Antibody mutations against a spider reelin domain-containing protein

The target is a reelin domain-containing protein from Entelegynae: MDAKNKLLVTALILLNSRVKGYPYGAPTDLCDTISPMRTQGLPLQINDAPYILLQTAISYKPGQVINVSIQRVNPDSTFEGFMVQAIDKISGRFVGRFLDADGLYLLDECSAVMQNDSKSKTNIQLAWVAPLSQRGDVIFRGTVIEKKTKYYEGLISRLESPR

The starting antibody Fv, with VH and VL each numbered sequentially, is: VH: QVQLQQWGAGLLKPSETLSLTCAVYGGSVNLGFWSWIRQPPGKGLEWIGEIYGEIYTKYNPSLKSRVTMSVDTSKNQFSLKVSSVTAADTAVYFCARLDSDIYGFDVWGKGTTVTVSS VL: QSVLTQPPSASGTPGQRVSISCSGSSSNIGNDEVWWYQQLPGTAPKLLIFMNNQRPSGVPDRFSGSKSGTSASLAISGLRSEDEADYYCAASDNSGKAVVFGTGTKVTVL

In silico complex, binder last:
Amino acid sequence: MDAKNKLLVTALILLNSRVKGYPYGAPTDLCDTISPMRTQGLPLQINDAPYILLQTAISYKPGQVINVSIQRVNPDSTFEGFMVQAIDKISGRFVGRFLDADGLYLLDECSAVMQNDSKSKTNIQLAWVAPLSQRGDVIFRGTVIEKKTKYYEGLISRLESPR
Amino acid sequence: QVQLQQWGAGLLKPSETLSLTCAVYGGSVNLGFWSWIRQPPGKGLEWIGEIYGEIYTKYNPSLKSRVTMSVDTSKNQFSLKVSSVTAADTAVYFCARLDSDIYGFDVWGKGTTVTVSS
Amino acid sequence: QSVLTQPPSASGTPGQRVSISCSGSSSNIGNDEVWWYQQLPGTAPKLLIFMNNQRPSGVPDRFSGSKSGTSASLAISGLRSEDEADYYCAASDNSGKAVVFGTGTKVTVL
């Protein structure tokens, strides 16, 4: 495996360039847990989540921009936190980079993005840029947090209808 | 393989607009994160901002109100403008590429010295 | 407005090991990767270390990097006269929404 062409699997394999967990590696292992905030209790059932994670394309060519969104299914739902991570569908490795914007906190080491505030949210729009050195298929995995005790992990992106 | 050549006006008066251009060779200006970085005389490096194609810019907040970056696809170039310059903007200005796979500035221009008279 | 702090200078004799520290915060080094740049007099910076401890092709293995917590370190083993340069660490800072560079360290070979 060419370490220079692999983003986070390379970083994990290249000896965890970020030290996780201890000594307190922070109270959160953001890249490992896909959890953007402290939470309590067990996550809610993903099949009943009032949020969907959408992507505008699955196949990517070098440098392609793919839009990713979190949208609510239930119009009464709001969330405070989220984390979205890009994964190459074939290799399972972290891939690409999210573009920065107000309200976003980038975790480039694991090809992820989370909230940079605790404001109440109804949707999130993200832009992801494919690696410049390869082509492939990408999926996005996410966590949505309504409050400390009410959150949904393991959301998997679906292809959005055109337009 | 990618190489950068940069140019622009080197002597400015206060309140003028600094304008620098960086040409990309051996690659496409639309396939890369391009940055400008400056270095005042005898001092360290300051990141000014980055651009990806015509869709994304991010500027250092300390400069954001005065900075504009753009891409010219037809010429395979990107550029920097800094408005309302003062003596504090005197520096060597570098263009650079951020490699999105290793997240480092792996290709640099030679630098352009800009002097703003006091 | 985040700044990565480095000692202003370091020195050694040929063959010795010199280490340069880089102190940051949880908004940069603590949660993100560290880069190191070498700047020879009168030239543009050159990427020396990426991903905390990786070397680009062409950088000798006597240059090594490490990171722990909110601090990073660059080590030069087997110091040579050609290593006399300024060295800068760098990281992305999510608090300030910018790439931040260290204050720089001038390495002198005695």

However plausible they look, all structures and binding effects described here are computed, not measured.

1. VH E50W is strongly disfavored by the calculation. In the parent sequence, this CDR-H2 glutamate forms a salt bridge with target R97. Tryptophan removes the charge and adds a bulky ring, either of which could disrupt the site. The mutant has no reliable modelled pose, so this explanation rests on the old contact.

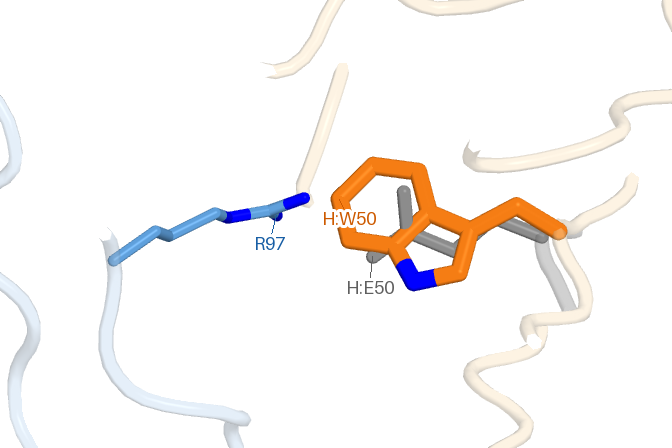
VH E50W overlaid on the parent pose near target R97, with the old side chain gray, the new one orange and the target blue. In every panel, a dashed line is a polar contact in that particular model; the text goes by what most predictions agree on, which may be fewer bonds.

2. For VL K97Y, predicted affinity is much lower. The CDR-L3 lysine pairs with target D100 and hydrogen-bonds to the backbone of target L104. The mutant cannot be placed with confidence, probably because a neutral ring is a poor substitute for a flexible, positive side chain among these oxygen atoms.

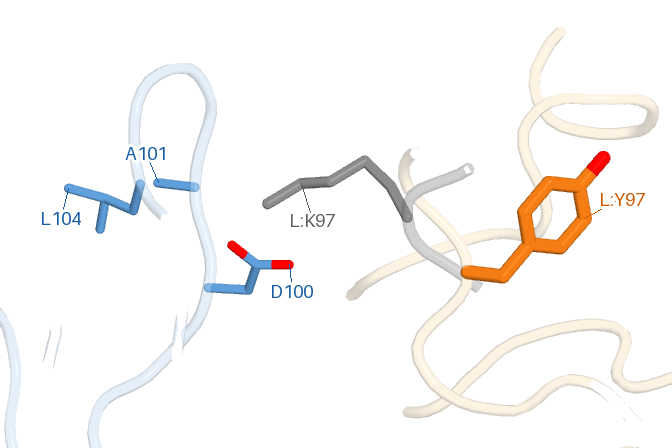
VL K97Y overlaid on the parent pose, with target D100, A101 and L104.

3. VH I55R is expected to hurt badly. This CDR-H2 isoleucine only grazes target V65 and L99, yet no dependable pose emerges with arginine. A long, charged side chain may be hard to accommodate beside these hydrophobic residues.

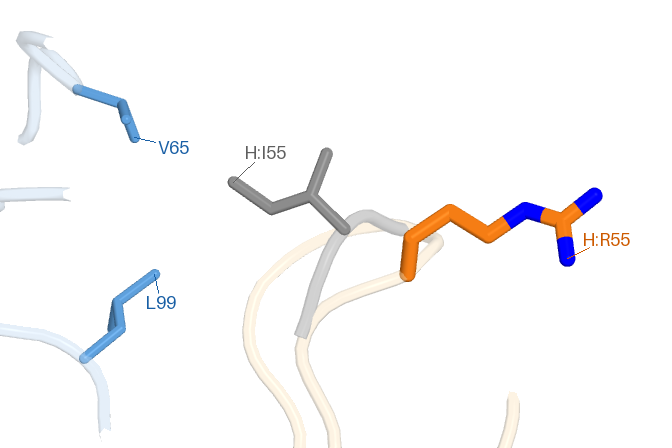
VH I55R overlaid on the parent pose, with target V65 and L99.

4. The predicted effect of VH S100D is positive. Serine at this CDR-H3 position rests against target L132. Aspartate keeps that contact and adds a hydrogen bond to the same residue's backbone as the pose shifts. A carboxylate is a good acceptor for a backbone amide, which may explain the gain. This mutant becomes the parent sequence.

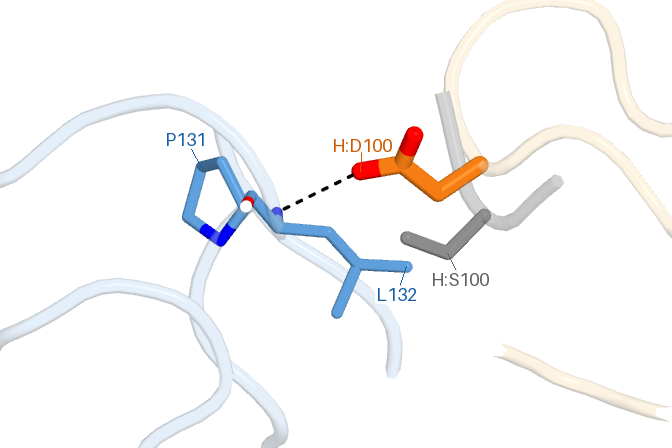
VH S100D beside target P131 and L132.

5. VH E50I/Y56N is computed to be highly unfavorable. These CDR-H2 mutations remove both the acid that pairs with target R97 and the ring that lies against target L99 and D100, and no trustworthy pose results. Their effects cannot be separated, although losing the salt bridge would also account for VH E50W.

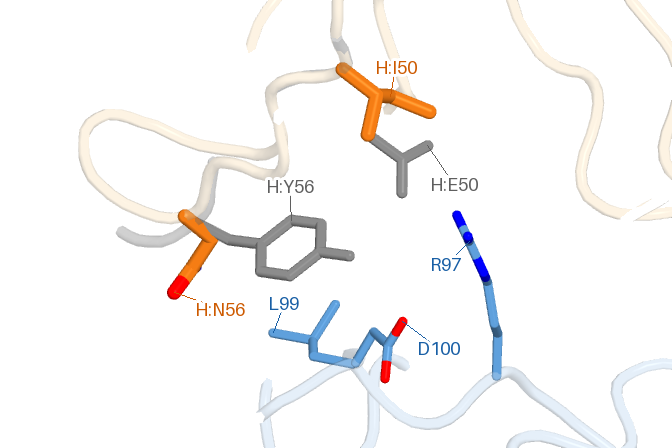
VH E50I/Y56N overlaid on the parent pose, with target R97, L99 and D100.

6. With VH G32V, the predicted effect is strongly negative. The CDR-H1 glycine makes only marginal contact with target L132, and the mutant's placement is uncertain, so contacts explain little. Glycine fits tight spaces and unusual backbone angles, and branched valine may distort the loop.

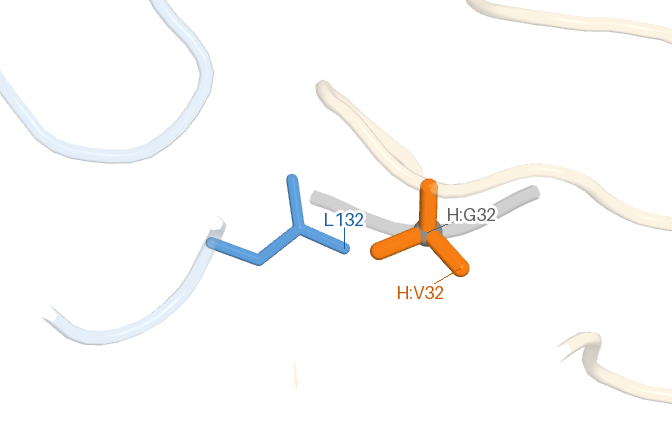
VH G32V overlaid on the parent pose, with target L132.

7. The calculation heavily disfavors VH L31S/VL G30E. The CDR-H1 leucine brushes target P62, G63 and L132, while the CDR-L1 glycine has no persistent target contact. Without a reliable mutant pose, the cause is unclear. Lost hydrophobic surface, altered loop shape or the added charge could each contribute.

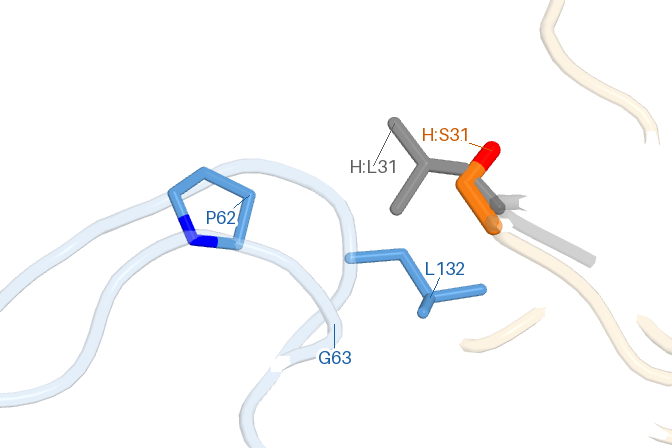
VH L31S overlaid on the parent pose, with target P62, G63 and L132.

8. VL E33M is expected to help. The CDR-L1 glutamate sits just within reach of target E109, another acid, whereas methionine packs against target P27, L30 and E109. The pose shifts, bringing VH Y103 and VL M51 against target E109 and letting VH Y56 hydrogen-bond to the backbone of target D100. Relief of charge repulsion and closer packing are both plausible causes. The mutation is carried forward.

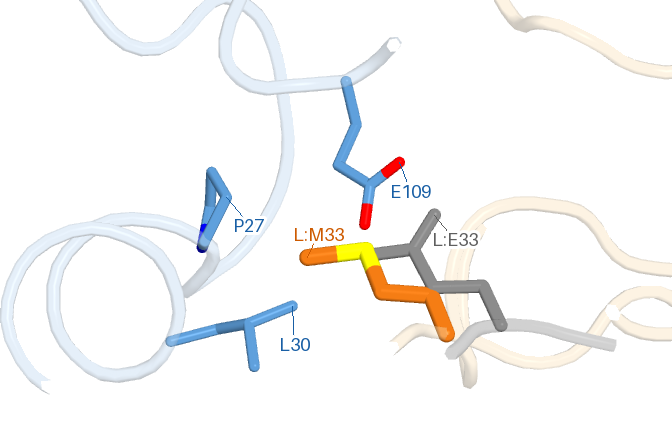
VL E33M with target P27, L30 and E109.

9. Predicted affinity is far lower for VH Y52I/Y103T. In CDR-H2, VH Y52 hydrogen-bonds to the backbone of target G63 and covers target V129 and L132. In CDR-H3, VH Y103 bonds to the backbone of target G96 and lies against target R97, D108 and E109. The shorter replacements probably cannot span these distances, and no convincing pose is found. Neither mutation can be blamed individually.

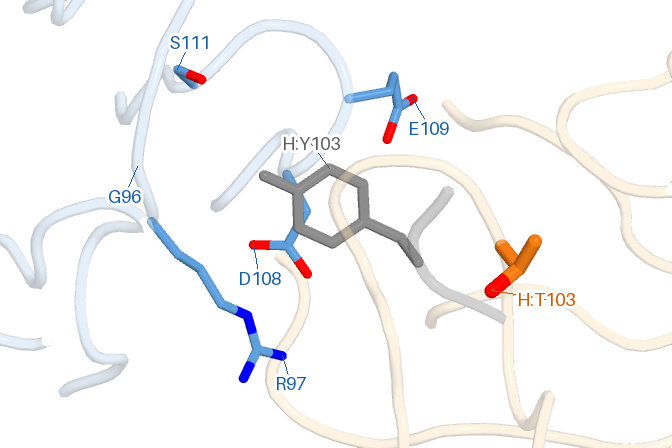
VH Y103T overlaid on the parent pose, with target G96, R97, D108 and E109.

10. VH Y103R/VL F50W is computed to be about neutral. Arginine forms a salt bridge with target D108, but loses the bond to target G96 and approaches the like charge of target R97. In the VL framework, tryptophan gives up phenylalanine's contact with target Y24. The pose shifts, costing the VH Y56 backbone bond and the VL M51 packing. Gains and losses may cancel, and the parent sequence stays.

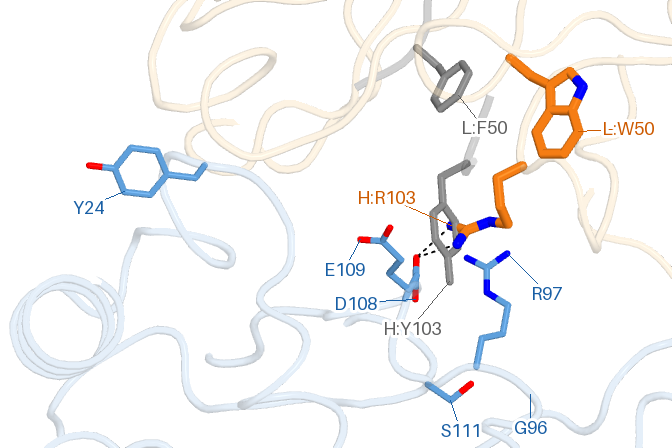
VH Y103R/VL F50W with target Y24, G96, R97, D108 and E109.

11. VL N94Y leaves predicted affinity essentially unchanged. The CDR-L3 asparagine contacts target Y105 and bonds through its backbone to target N116. Tyrosine keeps these interactions, engages target N116 further and bonds to the backbone of target Q115. Elsewhere, VL D32 gains a hydrogen bond to target Y105, while VL N31 and VH Y56 lose bonds. The new contacts appear to be a trade, and the mutation is not kept.

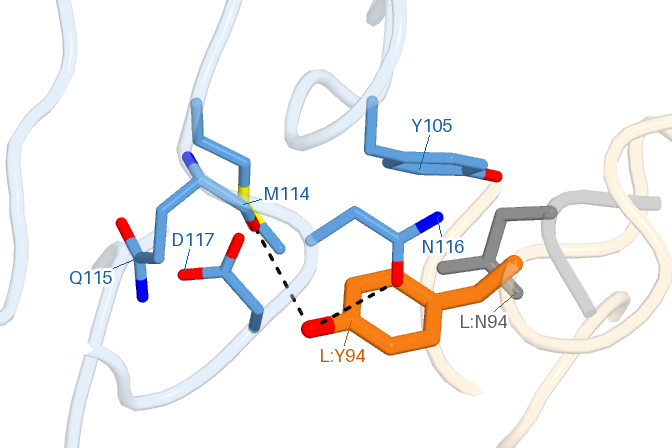
VL N94Y with target Y105, Q115 and N116.

12. The calculation is indifferent to VL Q54H. The CDR-L2 glutamine leans on target G25, while histidine packs against target Y24 and hydrogen-bonds to its backbone. VH L31 also settles against target P62. These contacts bring no evident advantage, so glutamine remains.

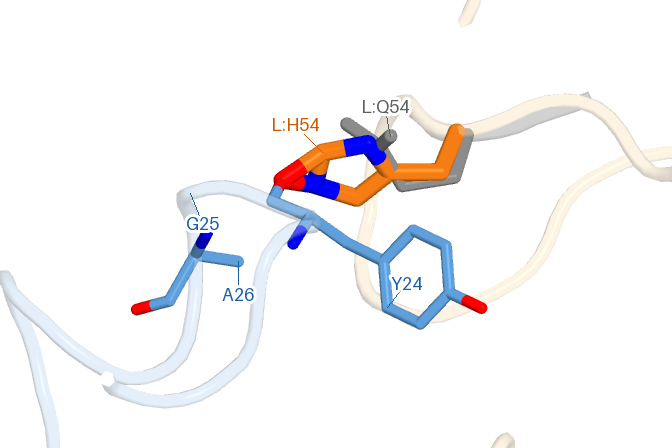
VL Q54H with target Y24, G25 and A26.

13. VL Q54N is expected to make little difference. The shorter amide loses the contact with target G25 and only skims target Y24. Together with the histidine mutant, this suggests that the position contributes little. The parent sequence is retained.

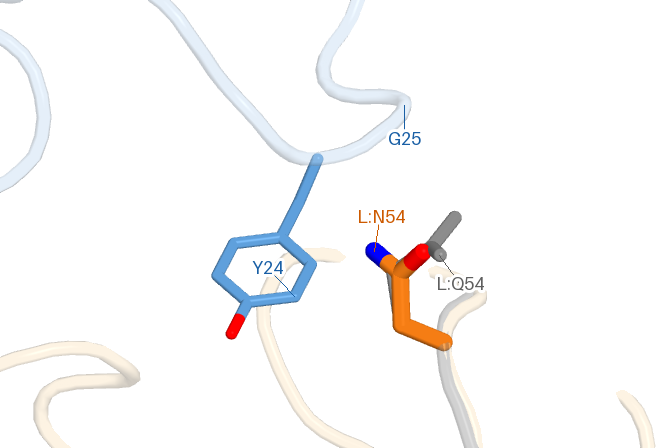
VL Q54N with target Y24 and G25, the parent overlaid on the mutant pose.

14. VH F33M/D101E has a large negative predicted effect. The CDR-H1 phenylalanine packs against target R97, L99, V129 and L132, whereas methionine scarcely reaches target R97 and L99. In CDR-H3, the aspartate has no lasting contact and glutamate just grazes target S133. The pose shifts: VH L31 and I55 gain packing, but VH Y52 and Y56 lose contacts and the VH E50 salt bridge breaks. Loss of the ring is a plausible cause, though it is not tested alone.

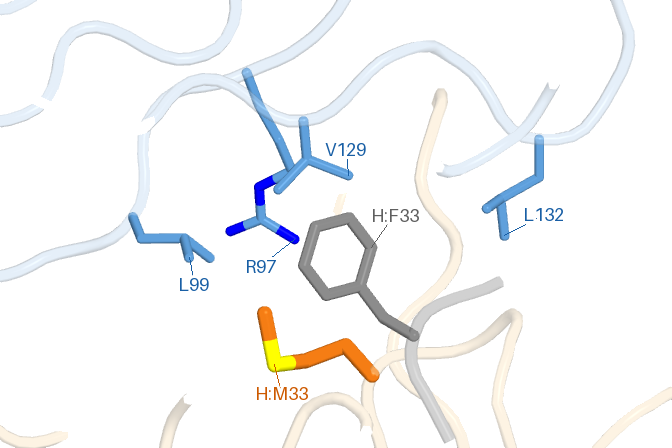
VH F33M with target R97, L99, V129 and L132.

15. VH L31Q is computed to be unfavorable. Glutamine replaces leucine's light contacts with target P62, G63 and L132 by a hydrogen bond to the backbone of target P62. Meanwhile, VL K97 loses its bond to the backbone of target A101. The new bond may not repay that loss or the cost of stripping water from an amide.

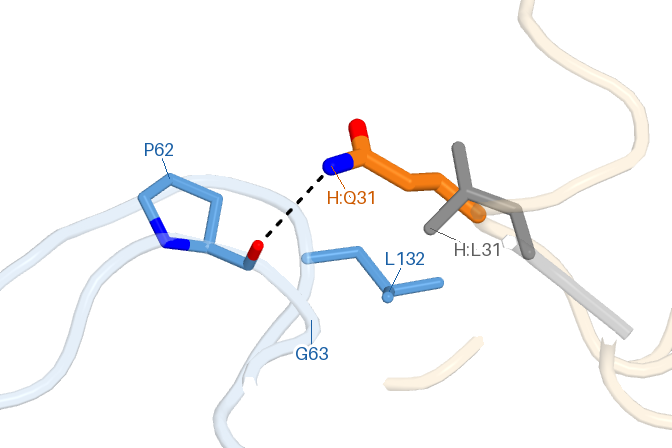
VH L31Q with target P62, G63 and L132.

16. For VH Y103L/VL D32R, predicted affinity is higher. The CDR-L1 aspartate rests on target L107, close to the like charge of target E109. Arginine instead forms a salt bridge with that glutamate and bonds to the backbone of target L106. VH L103 still packs against target R97 and D108, but lacks tyrosine's contacts with target G96 and E109. VL M33, W35 and S95 gain contacts, while VH F33 and VL N31 lose some and VH K58 loses its salt bridge to target D100. Charge reversal is an appealing explanation, but neither mutation is isolated. Both join the parent sequence.

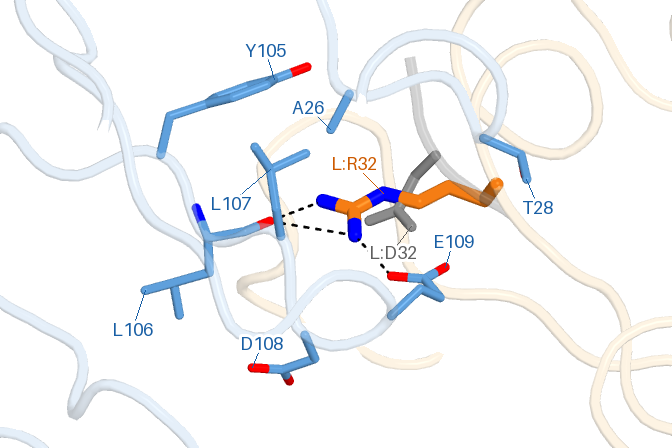
VL D32R with target L106, L107, D108 and E109.

17. The predicted effect of VL M33Q is roughly neutral. Glutamine preserves methionine's packing and backbone hydrogen bond with target E109, but drops the contact with target T28, and VL K97 stops packing against target D100. This tolerance suggests that VL E33M owes more to removing a negative charge than to adding hydrophobicity. Methionine stays.

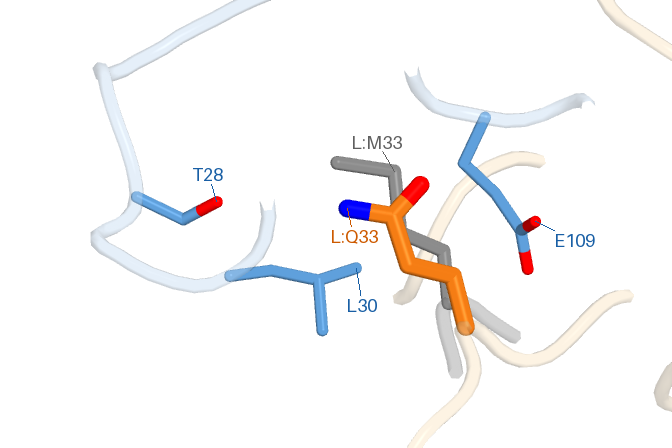
VL M33Q with target T28, L30 and E109.

The best design carries VH S100D/Y103L and VL D32R/E33M. It has a confidently modelled interface and is strongly favored over the start by the calculation.

Its sequence is: VH: QVQLQQWGAGLLKPSETLSLTCAVYGGSVNLGFWSWIRQPPGKGLEWIGEIYGEIYTKYNPSLKSRVTMSVDTSKNQFSLKVSSVTAADTAVYFCARLDDDILGFDVWGKGTTVTVSS VL: QSVLTQPPSASGTPGQRVSISCSGSSSNIGNRMVWWYQQLPGTAPKLLIFMNNQRPSGVPDRFSGSKSGTSASLAISGLRSEDEADYYCAASDNSGKAVVFGTGTKVTVL

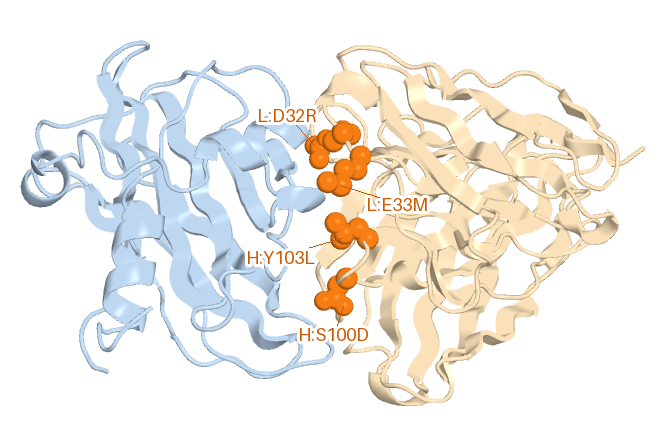
The final complex, with the target pale blue, the antibody pale orange and side chains that differ from the start as orange spheres.

Against this target, the predictions favor matching charges locally: an acid at VH 50 for target R97, lysine at VL 97 for target D100 and the nearby backbone, and a CDR-L1 without acids facing target E109. There, a neutral side chain suits VL 33, and arginine at VL 32 is favored in combination with leucine at VH 103.

They also favor keeping aromatic rings at VH 33, 52 and 56 over target L99, V129 and L132, although that evidence comes from paired mutations. Aspartate at VH 100 suits the backbone of target L132. VH 103 need not be aromatic, and extra contacts at VL 54 or VL 94 bring no clear predicted benefit.

The predictions argue against bulk at VH G32, arginine at VH I55, polar replacements for VH L31, and removing the charge of VH E50 or VL K97. Even a residue that hardly touches the target can be difficult to replace, and a new hydrogen bond does not by itself raise predicted affinity.